Substitutions in an antibody Fv directed at ATP synthase F1 subunit epsilon

The target is ATP synthase F1 subunit epsilon from an unclassified Veillonella.

Target sequence: MSEGKTMHLDVITPDKKAFSGEVKFVVVRTELGELGILPRHADLVAALEIAPLRIDLPDGTRQFMANFGGFMEIKNNVITIVTPNCELPDESTKTVPNALKHVRKNV

Starting Fv, with heavy chain (HC) and light chain (LC) each numbered sequentially: VH: QVQLVQSGGGLVQPGGSLRVSCAASGFLFNLFGMDWVRQAPGKGFEWVGRSRSQPYNYTTEYAASVRGRFTISRHTSEDLLYLELNTVKTEDTAVYFCARNNLRISEDGLVVSYLDIWGQGTMVTVSS VL: DIQMTQSPSSVSASVGDRVIITCRASQGINKFLAWYQQKPGRAPRLLIYDASTLHSGVPSRFSGRGSGTEFTLTINSLQPEDFATYYCQQDLKLPLTFGGGTKVEIK

Folding the sequences together gives this model.
Amino acid sequence: MSEGKTMHLDVITPDKKAFSGEVKFVVVRTELGELGILPRHADLVAALEIAPLRIDLPDGTRQFMANFGGFMEIKNNVITIVTPNCELPDESTKTVPNALKHVRKNV
Amino acid sequence: QVQLVQSGGGLVQPGGSLRVSCAASGFLFNLFGMDWVRQAPGKGFEWVGRSRSQPYNYTTEYAASVRGRFTISRHTSEDLLYLELNTVKTEDTAVYFCARNNLRISEDGLVVSYLDIWGQGTMVTVSS
Amino acid sequence: DIQMTQSPSSVSASVGDRVIITCRASQGINKFLAWYQQKPGRAPRLLIYDASTLHSGVPSRFSGRGSGTEFTLTINSLQPEDFATYYCQQDLKLPLTFGGGTKVEIK
């Protein structure tokens, strides 16, 4: 991607903004199925399931959170996820949240 | 290009203080863990500490040898990582490297981390 | 803390040789091991993580294997640019700990 196309992702929980930054690809599970989001995706609103949230950063690094429901809005190249909780991999225990254990093949 | 450029360092007396800086460019600094690792002259490496990324609330960890004396912090809007060395001892003499900590989930479903980008190193000499 | 022991401390070799470097951990570390290359006056360069996964841009002549307590780095056909010091590093738990290094020298 020589032009570096990106979109902005905010993941918001009651306590904090769990993620905020420029991303080049997001994979999320909606109640209607898995959705991959590239920059300049059409606007939509979707309910989210308890499932992995995959985030590809502009430098090619891939990050994951376990998303625990909520809603997503895509509008004007901004993805906003409002969720009751997101859980992260734990480097100290080498463990991932249970929601992430079933998707390592696809990531 | 992705890089870490260090500054600071130099000569400091035992019991004194010094700050080493690490400037990130070419990547989203706040979304990566950052480590400090030191290498005493003619010796191997000793891990000094870690600042975790924004999703982990920038929590820090320190090696026992420096805990309570050294502080790792970030200037998140300027993409700067700091190591403050306080109450320094002669055994703190080393080249100090900052390094980007990357996290990945392995095929076995475990968290793997590694230091994939390193700064050029900054010499700190503690001498009377 | 987990102690990492490297052998040999140095190797004299010629271009084209196969070089094997061994790293031992004081306790089992699964596959949580990385290998780094360092040239004099320079920062280390990551070669391998997760015991055997080649980092992006690292030539395929480098390979790693092992699990538990015993690991090897192999350089399958030594090139002039491979004369350097090599370090292993365990990633199981903090503090991260490194082997004492193996210097690969021209014969």
């Amino acid at each position: 991607m020589s032009e570096g196309k990106t979109m902005h992702l905010d993941v918001i929980t009651p306590d904090k903004k769990a993620f905020s930054g420029e991303v080049k690809f997001v994979v999320v599970r909606t109640e209607l199925g898995e959705l991959g989001i590239l920059p300049r995706h059409a606007d939509l609103v979707a309910a989210l399931e308890i499932a992995p949230l995959r985030i590809d950063l502009p430098d090619g690094t891939r990050q994951f959170m376990a998303n625990f429901g909520g809603f997503m809005e895509i509008k004007n190249n901004v993805i906003t996820i409002v969720t009751p909780n997101c859980e992260l991999p734990d480097e100290s225990t080498k463990t991932v949240p249970n929601a992430l254990k079933h998707v390592r093949k696809n990531v | 290009q992705v890089q870490l450029v260090q500054s600071g360092g130099g000569l400091v007396q035992p019991g004194g203080s010094l700050r080493v800086s690490c400037a990130a460019s070419g990547f989203l600094f706040n979304l990566f863990g950052m480590d400090w690792v030191r290498q005493a002259p003619g010796k191997g490496f000793e891990w000094v500490g870690r600042s975790r990324s924004q999703p982990y609330n920038y929590t820090t960890e320190y090696a026992a040898s420096v805990r309570g004396r050294f502080t790792i912090s970030r200037h998140t809007s300027e993409d700067l990582l700091y190591l403050e060395l306080n109450t320094v001892k002669t055994e703190d003499t080393a080249v100090y490297f900052c390094a980007r900590n990357n996290l990945r989930i392995s095929e076995d479903g475990l968290v793997v981390s590694y230091l994939d980008i390193w700064g050029q190193g900054t010499m700190v000499t503690v001498s009377s | 803390d987990i102690q990492m022991t490297q052998s040999p401390s140095s190797v004299s070799a010629s271009v084209g040789d196969r070089v094997i470097i061994t790293c031992r951990a004081s306790q089992g570390i699964n596959k949580f091991l990385a290998w780094y290359q360092q040239k004099p006056g320079r920062a280390p360069r990551l070669l391998i993580y997760d015991a055997s996964t080649l980092h992006s841009g690292v030539p395929s002549r480098f390979s790693g294997r092992g699990s538990g307590t015993e690991f090897t780095l192999t350089i399958n056909s030594l090139q002039p640019e491979d004369f350097a010091t090599y370090y292993c590093q365990q990633d199981l738990k903090l503090p991260l700990t490194f082997g004492g290094g193996t210097k690969v020298e021209i014969k």

Every structure and binding outcome described here comes from computation rather than experiment.

Trial 1 takes the starting Fv as the reference and changes G to D at HC position 109, in CDR-H3, where glycine only grazes target K94, V96 and R104. Introduced into this binder, the substitution is a large improvement for predicted binding and joins the reference. HC D109 rests against target K101, hydrogen bonds to the backbone and side chain of H102, and forms a salt bridge with K105. Elsewhere, HC Q54 gains a hydrogen bond to the target S20 backbone. A short acidic side chain likely complements this basic patch.

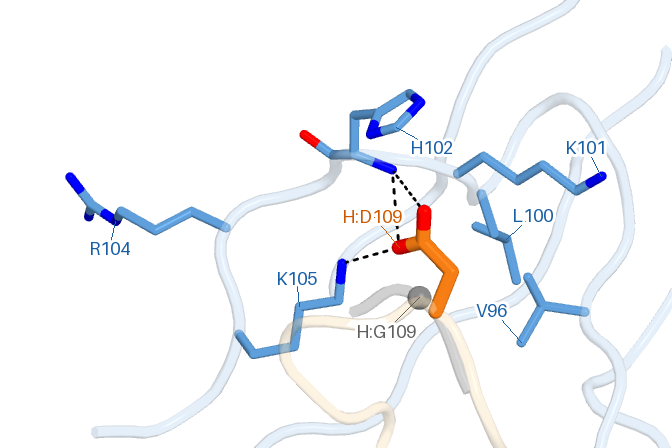
G to D at HC position 109, with the old residue in gray, the new in orange, and target V96, K101, H102 and K105 among the residues in blue. Throughout, dashed lines are the polar contacts of just the one model drawn; some don't hold up in repeat predictions, and the text doesn't count them.

Trial 2 changes D to E at neighboring HC position 108, which has no stable target contact. In the mutant, predicted binding is preserved, and the reference stays. Glutamate also finds no lasting partner, so its extra length probably matters little.

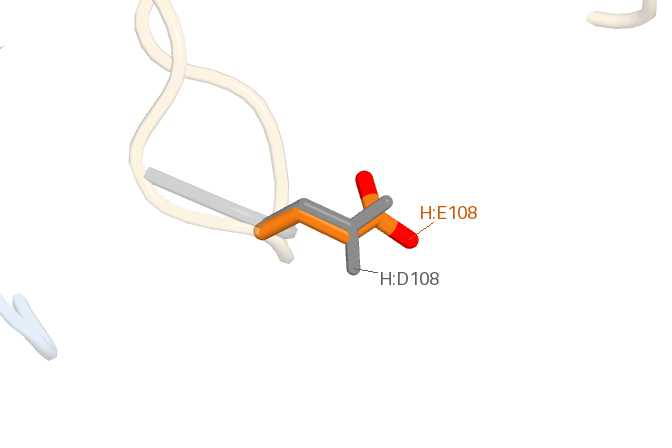
D to E at HC position 108, with no target residue near enough to draw.

Trial 3 changes F to I at LC position 32, in CDR-L1, where the ring lies against target K94. The substitution is notable because it greatly impairs predicted binding, and it is dropped. Isoleucine makes no lasting contact, and HC V111 loses its hydrogen bonds to target K94 and its packing against E91. New contacts from HC R52 to target S92 and HC L103 to target E91 do not compensate. The ring may hold K94 in place for CDR-H3.

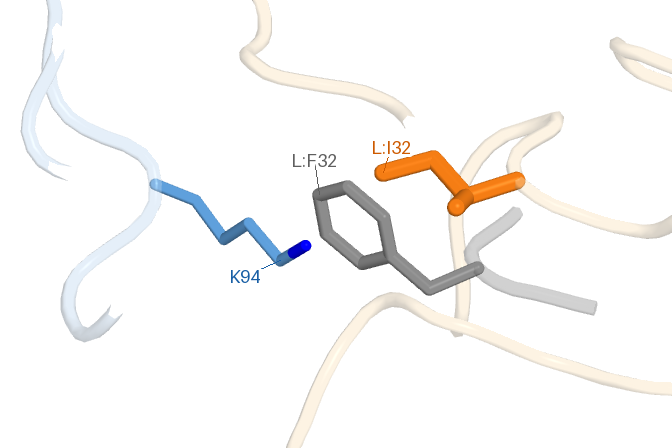
F to I at LC position 32, beside target K94.

Trial 4 changes P to V at HC position 55, in CDR-H2, where proline touches target L88. In this binder, the substitution is a large setback for modelled binding and is not kept. Valine touches target F19 as well as L88, but HC Q54 loses a hydrogen bond to the target K17 backbone. Proline's shaping of the loop may matter more than added packing.

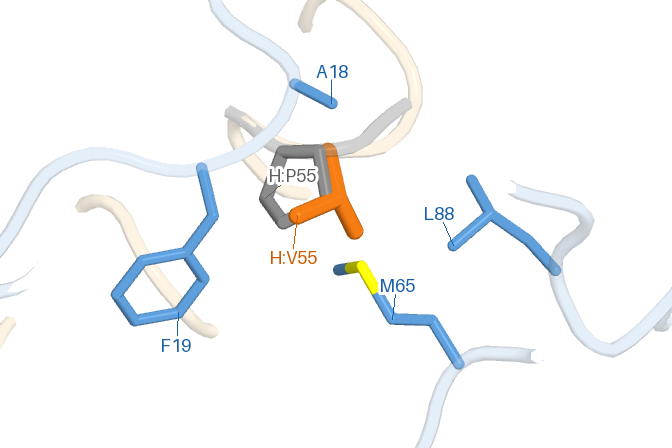
P to V at HC position 55, with target A18, F19, M65 and L88.

Trial 5 changes D to E at HC position 109, where aspartate engages target K101, H102 and K105. The mutant's predicted binding is diminished, so aspartate stays. Glutamate retains only the packing against K101. Since the charge is unchanged, the longer side chain probably misplaces the carboxylate.

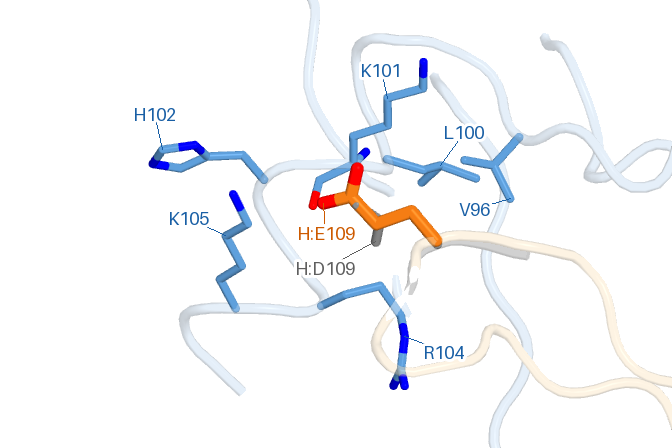
D to E at HC position 109, with target K101, H102 and K105.

Trial 6 changes V to D at HC position 111, in CDR-H3. Valine sits against target P89, E91 and K94, and its backbone hydrogen bonds with K94. The substitution merits attention because it severely weakens computed binding, and it is discarded. The complex cannot be modelled reliably, so no new contacts can be assigned. A charge may be poorly tolerated in this closely packed site.

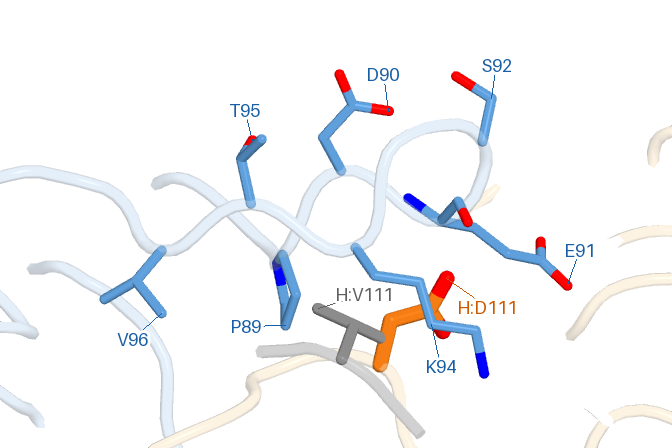
V to D at HC position 111, with target P89, D90, E91 and K94.

Trial 7 changes L to F at HC position 31, in CDR-H1, where leucine contacts target F19 and L57 and its backbone hydrogen bonds to Q63. Placed in this Fv, phenylalanine is neutral for predicted binding and is not adopted. It keeps F19 and Q63 and trades L57 for S20. HC F27 gains contact with target D59, while HC L28, Q54 and I105 lose contacts with target E22, S20 and P89, respectively. The gains and losses may cancel.

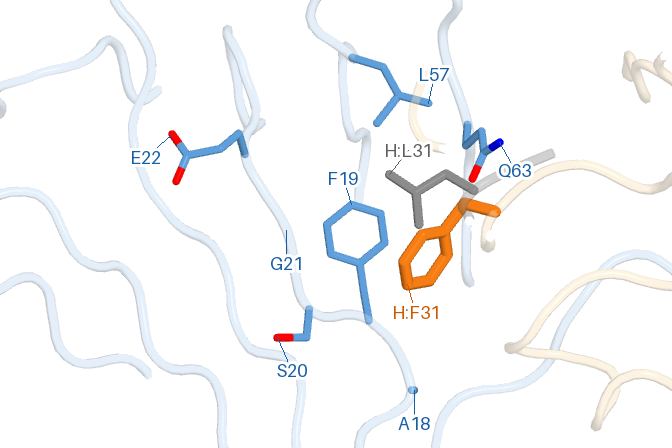
L to F at HC position 31, with target F19, S20, L57 and Q63.

Trial 8 changes V to H at HC position 111, replacing the valine that meets target P89, E91 and K94. In the mutant, predicted binding is sharply diminished, and valine stays. Again no reliable arrangement of the complex emerges. Taken with aspartate, histidine suggests that this site needs a compact, nonpolar side chain.

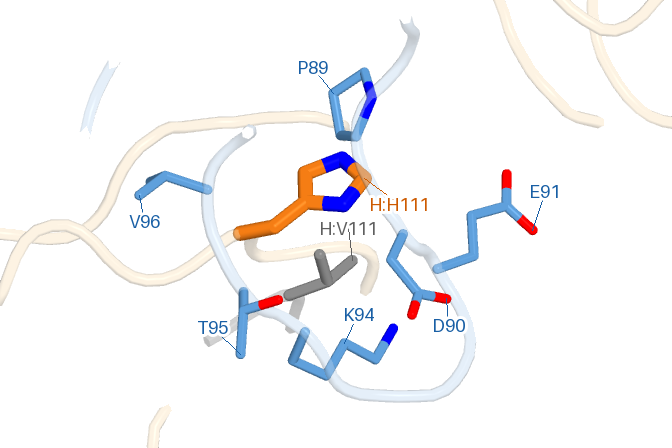
V to H at HC position 111, with target P89, E91, K94 and T95.

Trial 9 changes S to D at HC position 106, in CDR-H3, where serine only brushes target K105. The substitution is informative because it hardly moves predicted binding, leaving the reference unchanged. Aspartate remains at the edge of K105, although HC V111 gains contact with target T95. An acid near a lysine apparently adds little unless the two pair.

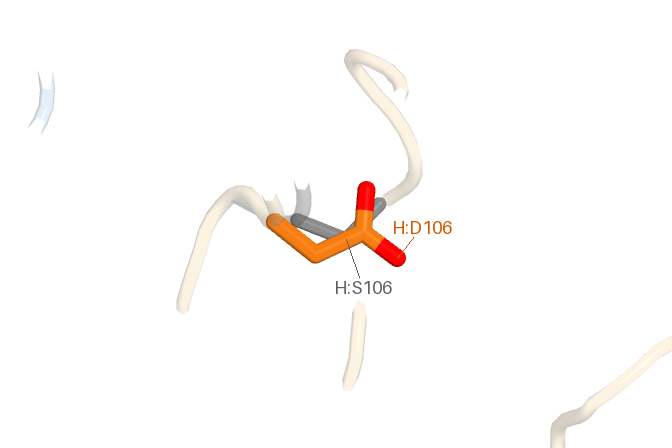
S to D at HC position 106, with no target residue near enough to draw.

Trial 10 changes D to W at HC position 109, replacing the partner of target K101, H102 and K105. Introduced here, tryptophan is a large setback for computed binding and is not retained. It lies against target V96, L100, K101 and V103 but gives up the hydrogen bonds and salt bridge. HC R52 gains a hydrogen bond to target S92, and HC I105 loses target P89. Broad nonpolar contact seems unable to replace aspartate's polar interactions.

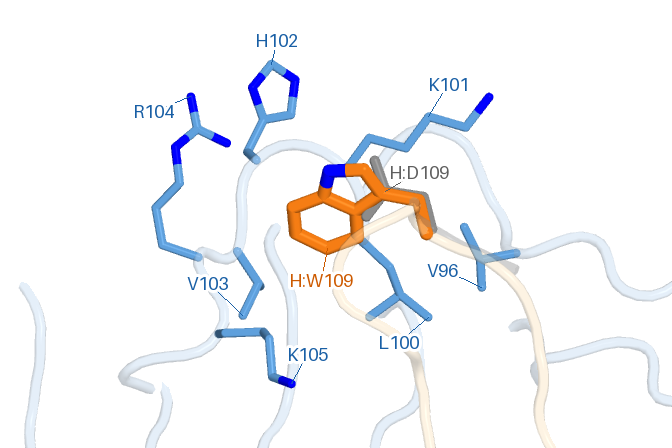
D to W at HC position 109, with target V96, L100, K101, H102, V103 and K105.

Trial 11 changes P to I at HC position 55, where proline meets target L88. The mutant's modelled binding is greatly diminished, so proline remains. Isoleucine touches target A18 and L88, and its backbone hydrogen bonds to K16. However, HC L28 loses target E22 and P58, and HC R52 loses its packing against target E91. As with valine, local gains accompany losses elsewhere, suggesting that proline helps seat the binder.

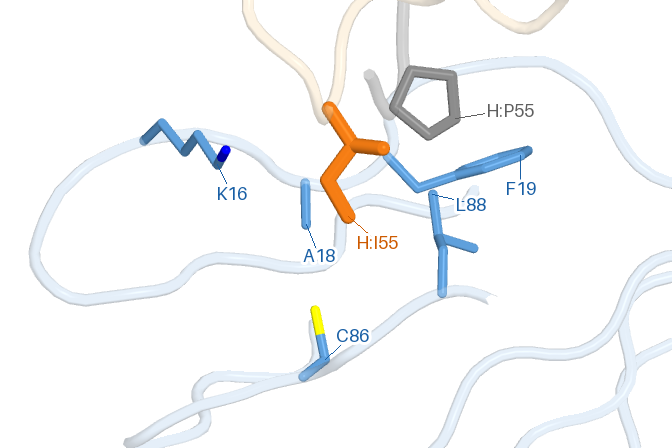
P to I at HC position 55, with target K16, A18, F19 and L88.

Trial 12 changes R to I at HC position 104, in CDR-H3, where arginine makes only glancing contact with target K105 and V107. The substitution is notable because it improves predicted binding, and it enters the reference. Isoleucine itself has no stable target contact, but HC F27, L103 and V111 gain packing against target D59, P89 and T95, respectively. The benefit is probably indirect, arising from removal of a positive charge near a basic target segment or from a better-settled loop.

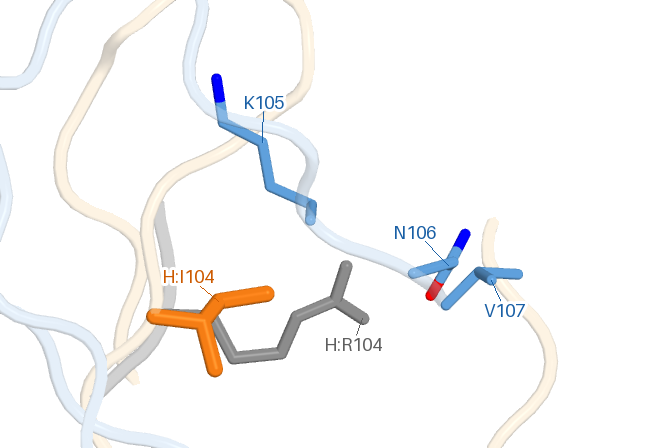
R to I at HC position 104, with target K105, N106 and V107.

Trial 13 changes Y to F at HC position 56, in CDR-H2. Tyrosine leans on target L88 and hydrogen bonds to the P89 backbone. In this binder, the substitution is a setback for predicted binding and is dropped. Phenylalanine keeps L88 but lacks the hydrogen bond, and HC L28 loses target E22 and P58. The hydroxyl likely helps anchor the loop.

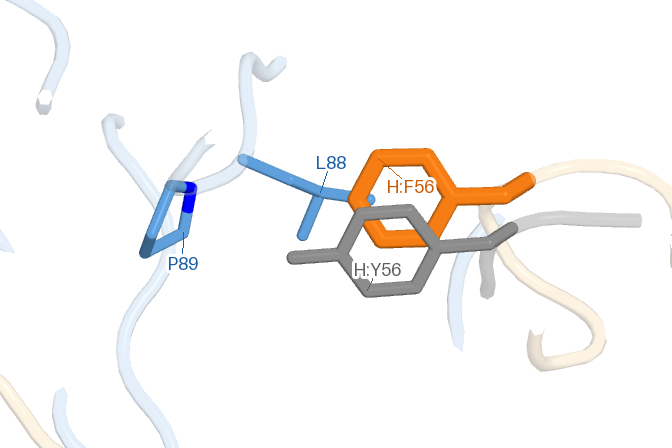
Y to F at HC position 56, with target L88 and P89.

Trial 14 changes L to E at HC position 28, in CDR-H1, where leucine contacts target E22 and P58. In the mutant, predicted binding is greatly enhanced, and this design becomes the reference. Glutamate keeps that packing and adds a hydrogen bond to the target E22 backbone. HC P55 gains target F19, while HC N57 loses a hydrogen bond to target K16. The new bond to the backbone plausibly outweighs any repulsion between the glutamates.

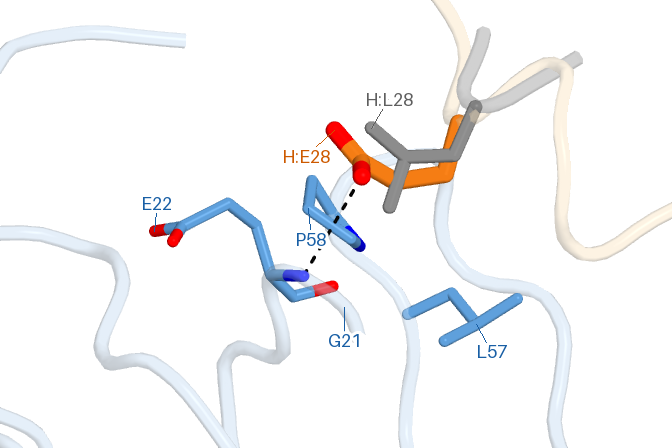
L to E at HC position 28, with target G21, E22, L57 and P58.

Trial 15 changes Y to I at HC position 56, replacing the tyrosine that engages target L88 and the P89 backbone. The substitution merits attention because it impairs modelled binding, and tyrosine stays. Isoleucine scarcely reaches L88 and loses the hydrogen bond. Phenylalanine also lacks that bond, which points to its loss as a shared cause.

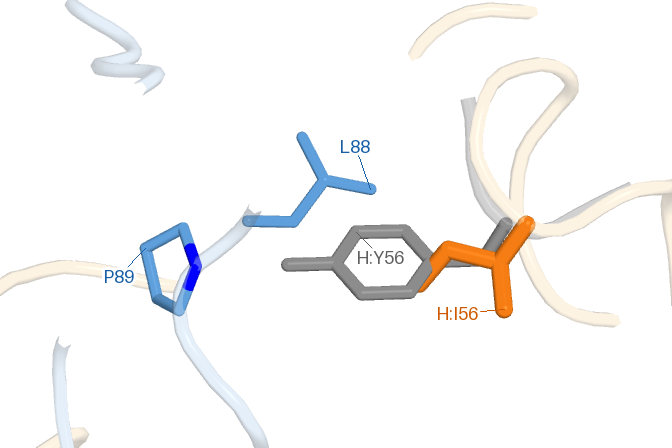
Y to I at HC position 56, with target L88 and P89.

Trial 16 changes G to K at HC position 26, in CDR-H1, where glycine just skims target D59. Introduced into this binder, lysine is neutral for predicted binding and is not adopted. It too only skims D59 and forms no salt bridge, probably because the position is peripheral.

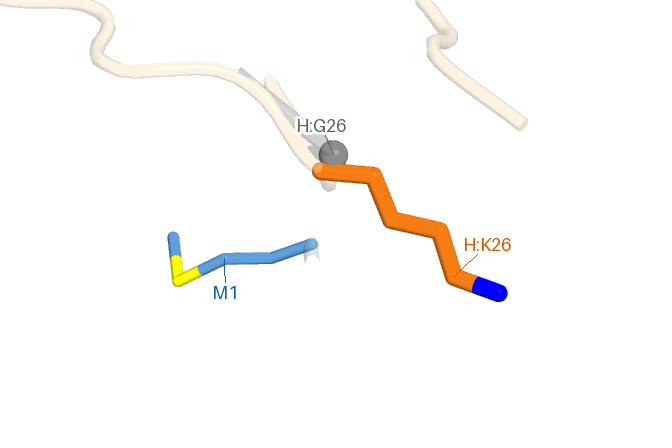
G to K at HC position 26, with target M1.

The best design overall carries L to E at position 28, R to I at position 104 and G to D at position 109, all in the HC. It is predicted to bind far better than the starting Fv, with a confidently modelled interface.

Final sequence: VH: QVQLVQSGGGLVQPGGSLRVSCAASGFEFNLFGMDWVRQAPGKGFEWVGRSRSQPYNYTTEYAASVRGRFTISRHTSEDLLYLELNTVKTEDTAVYFCARNNLIISEDDLVVSYLDIWGQGTMVTVSS VL: DIQMTQSPSSVSASVGDRVIITCRASQGINKFLAWYQQKPGRAPRLLIYDASTLHSGVPSRFSGRGSGTEFTLTINSLQPEDFATYYCQQDLKLPLTFGGGTKVEIK

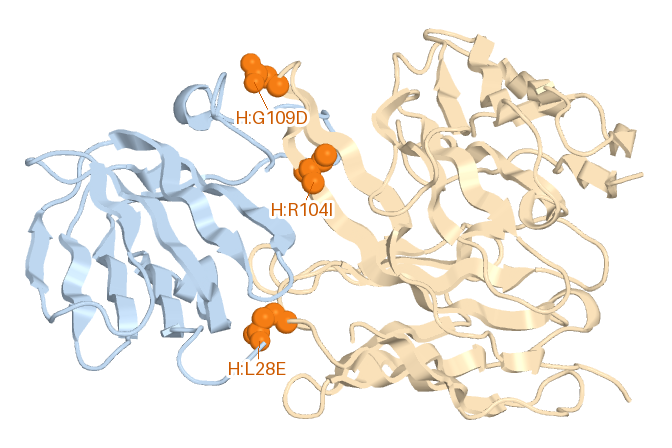
The final complex, with the target in pale blue, the binder in pale orange and the substituted side chains as orange spheres.

Against this target, the predictions favor acidic side chains placed to make specific bonds: HC D109 against target K101, H102 and K105, and HC E28 at the target E22 backbone. They also favor uncharged isoleucine over arginine at HC position 104. Around target L88 to K94, they prefer compact, nonpolar HC V111, rigid HC P55, hydroxyl-bearing HC Y56 and aromatic LC F32. HC position 31 accepts leucine or phenylalanine against target F19. The modelled interface also includes untested contacts, among them nonpolar packing by HC F32 and I105, and salt bridges from HC R50 and R52 to target E91, HC R100 to target D59, and LC D91 to target K94.

The predictions disfavor longer or bulkier residues at HC position 109, polar ones at HC position 111, branched replacements for HC P55, and loss of the HC Y56 hydroxyl or the LC F32 ring. The charged substitutions tried at HC positions 26, 106 and 108, which find no firm partner, offer no expected gain.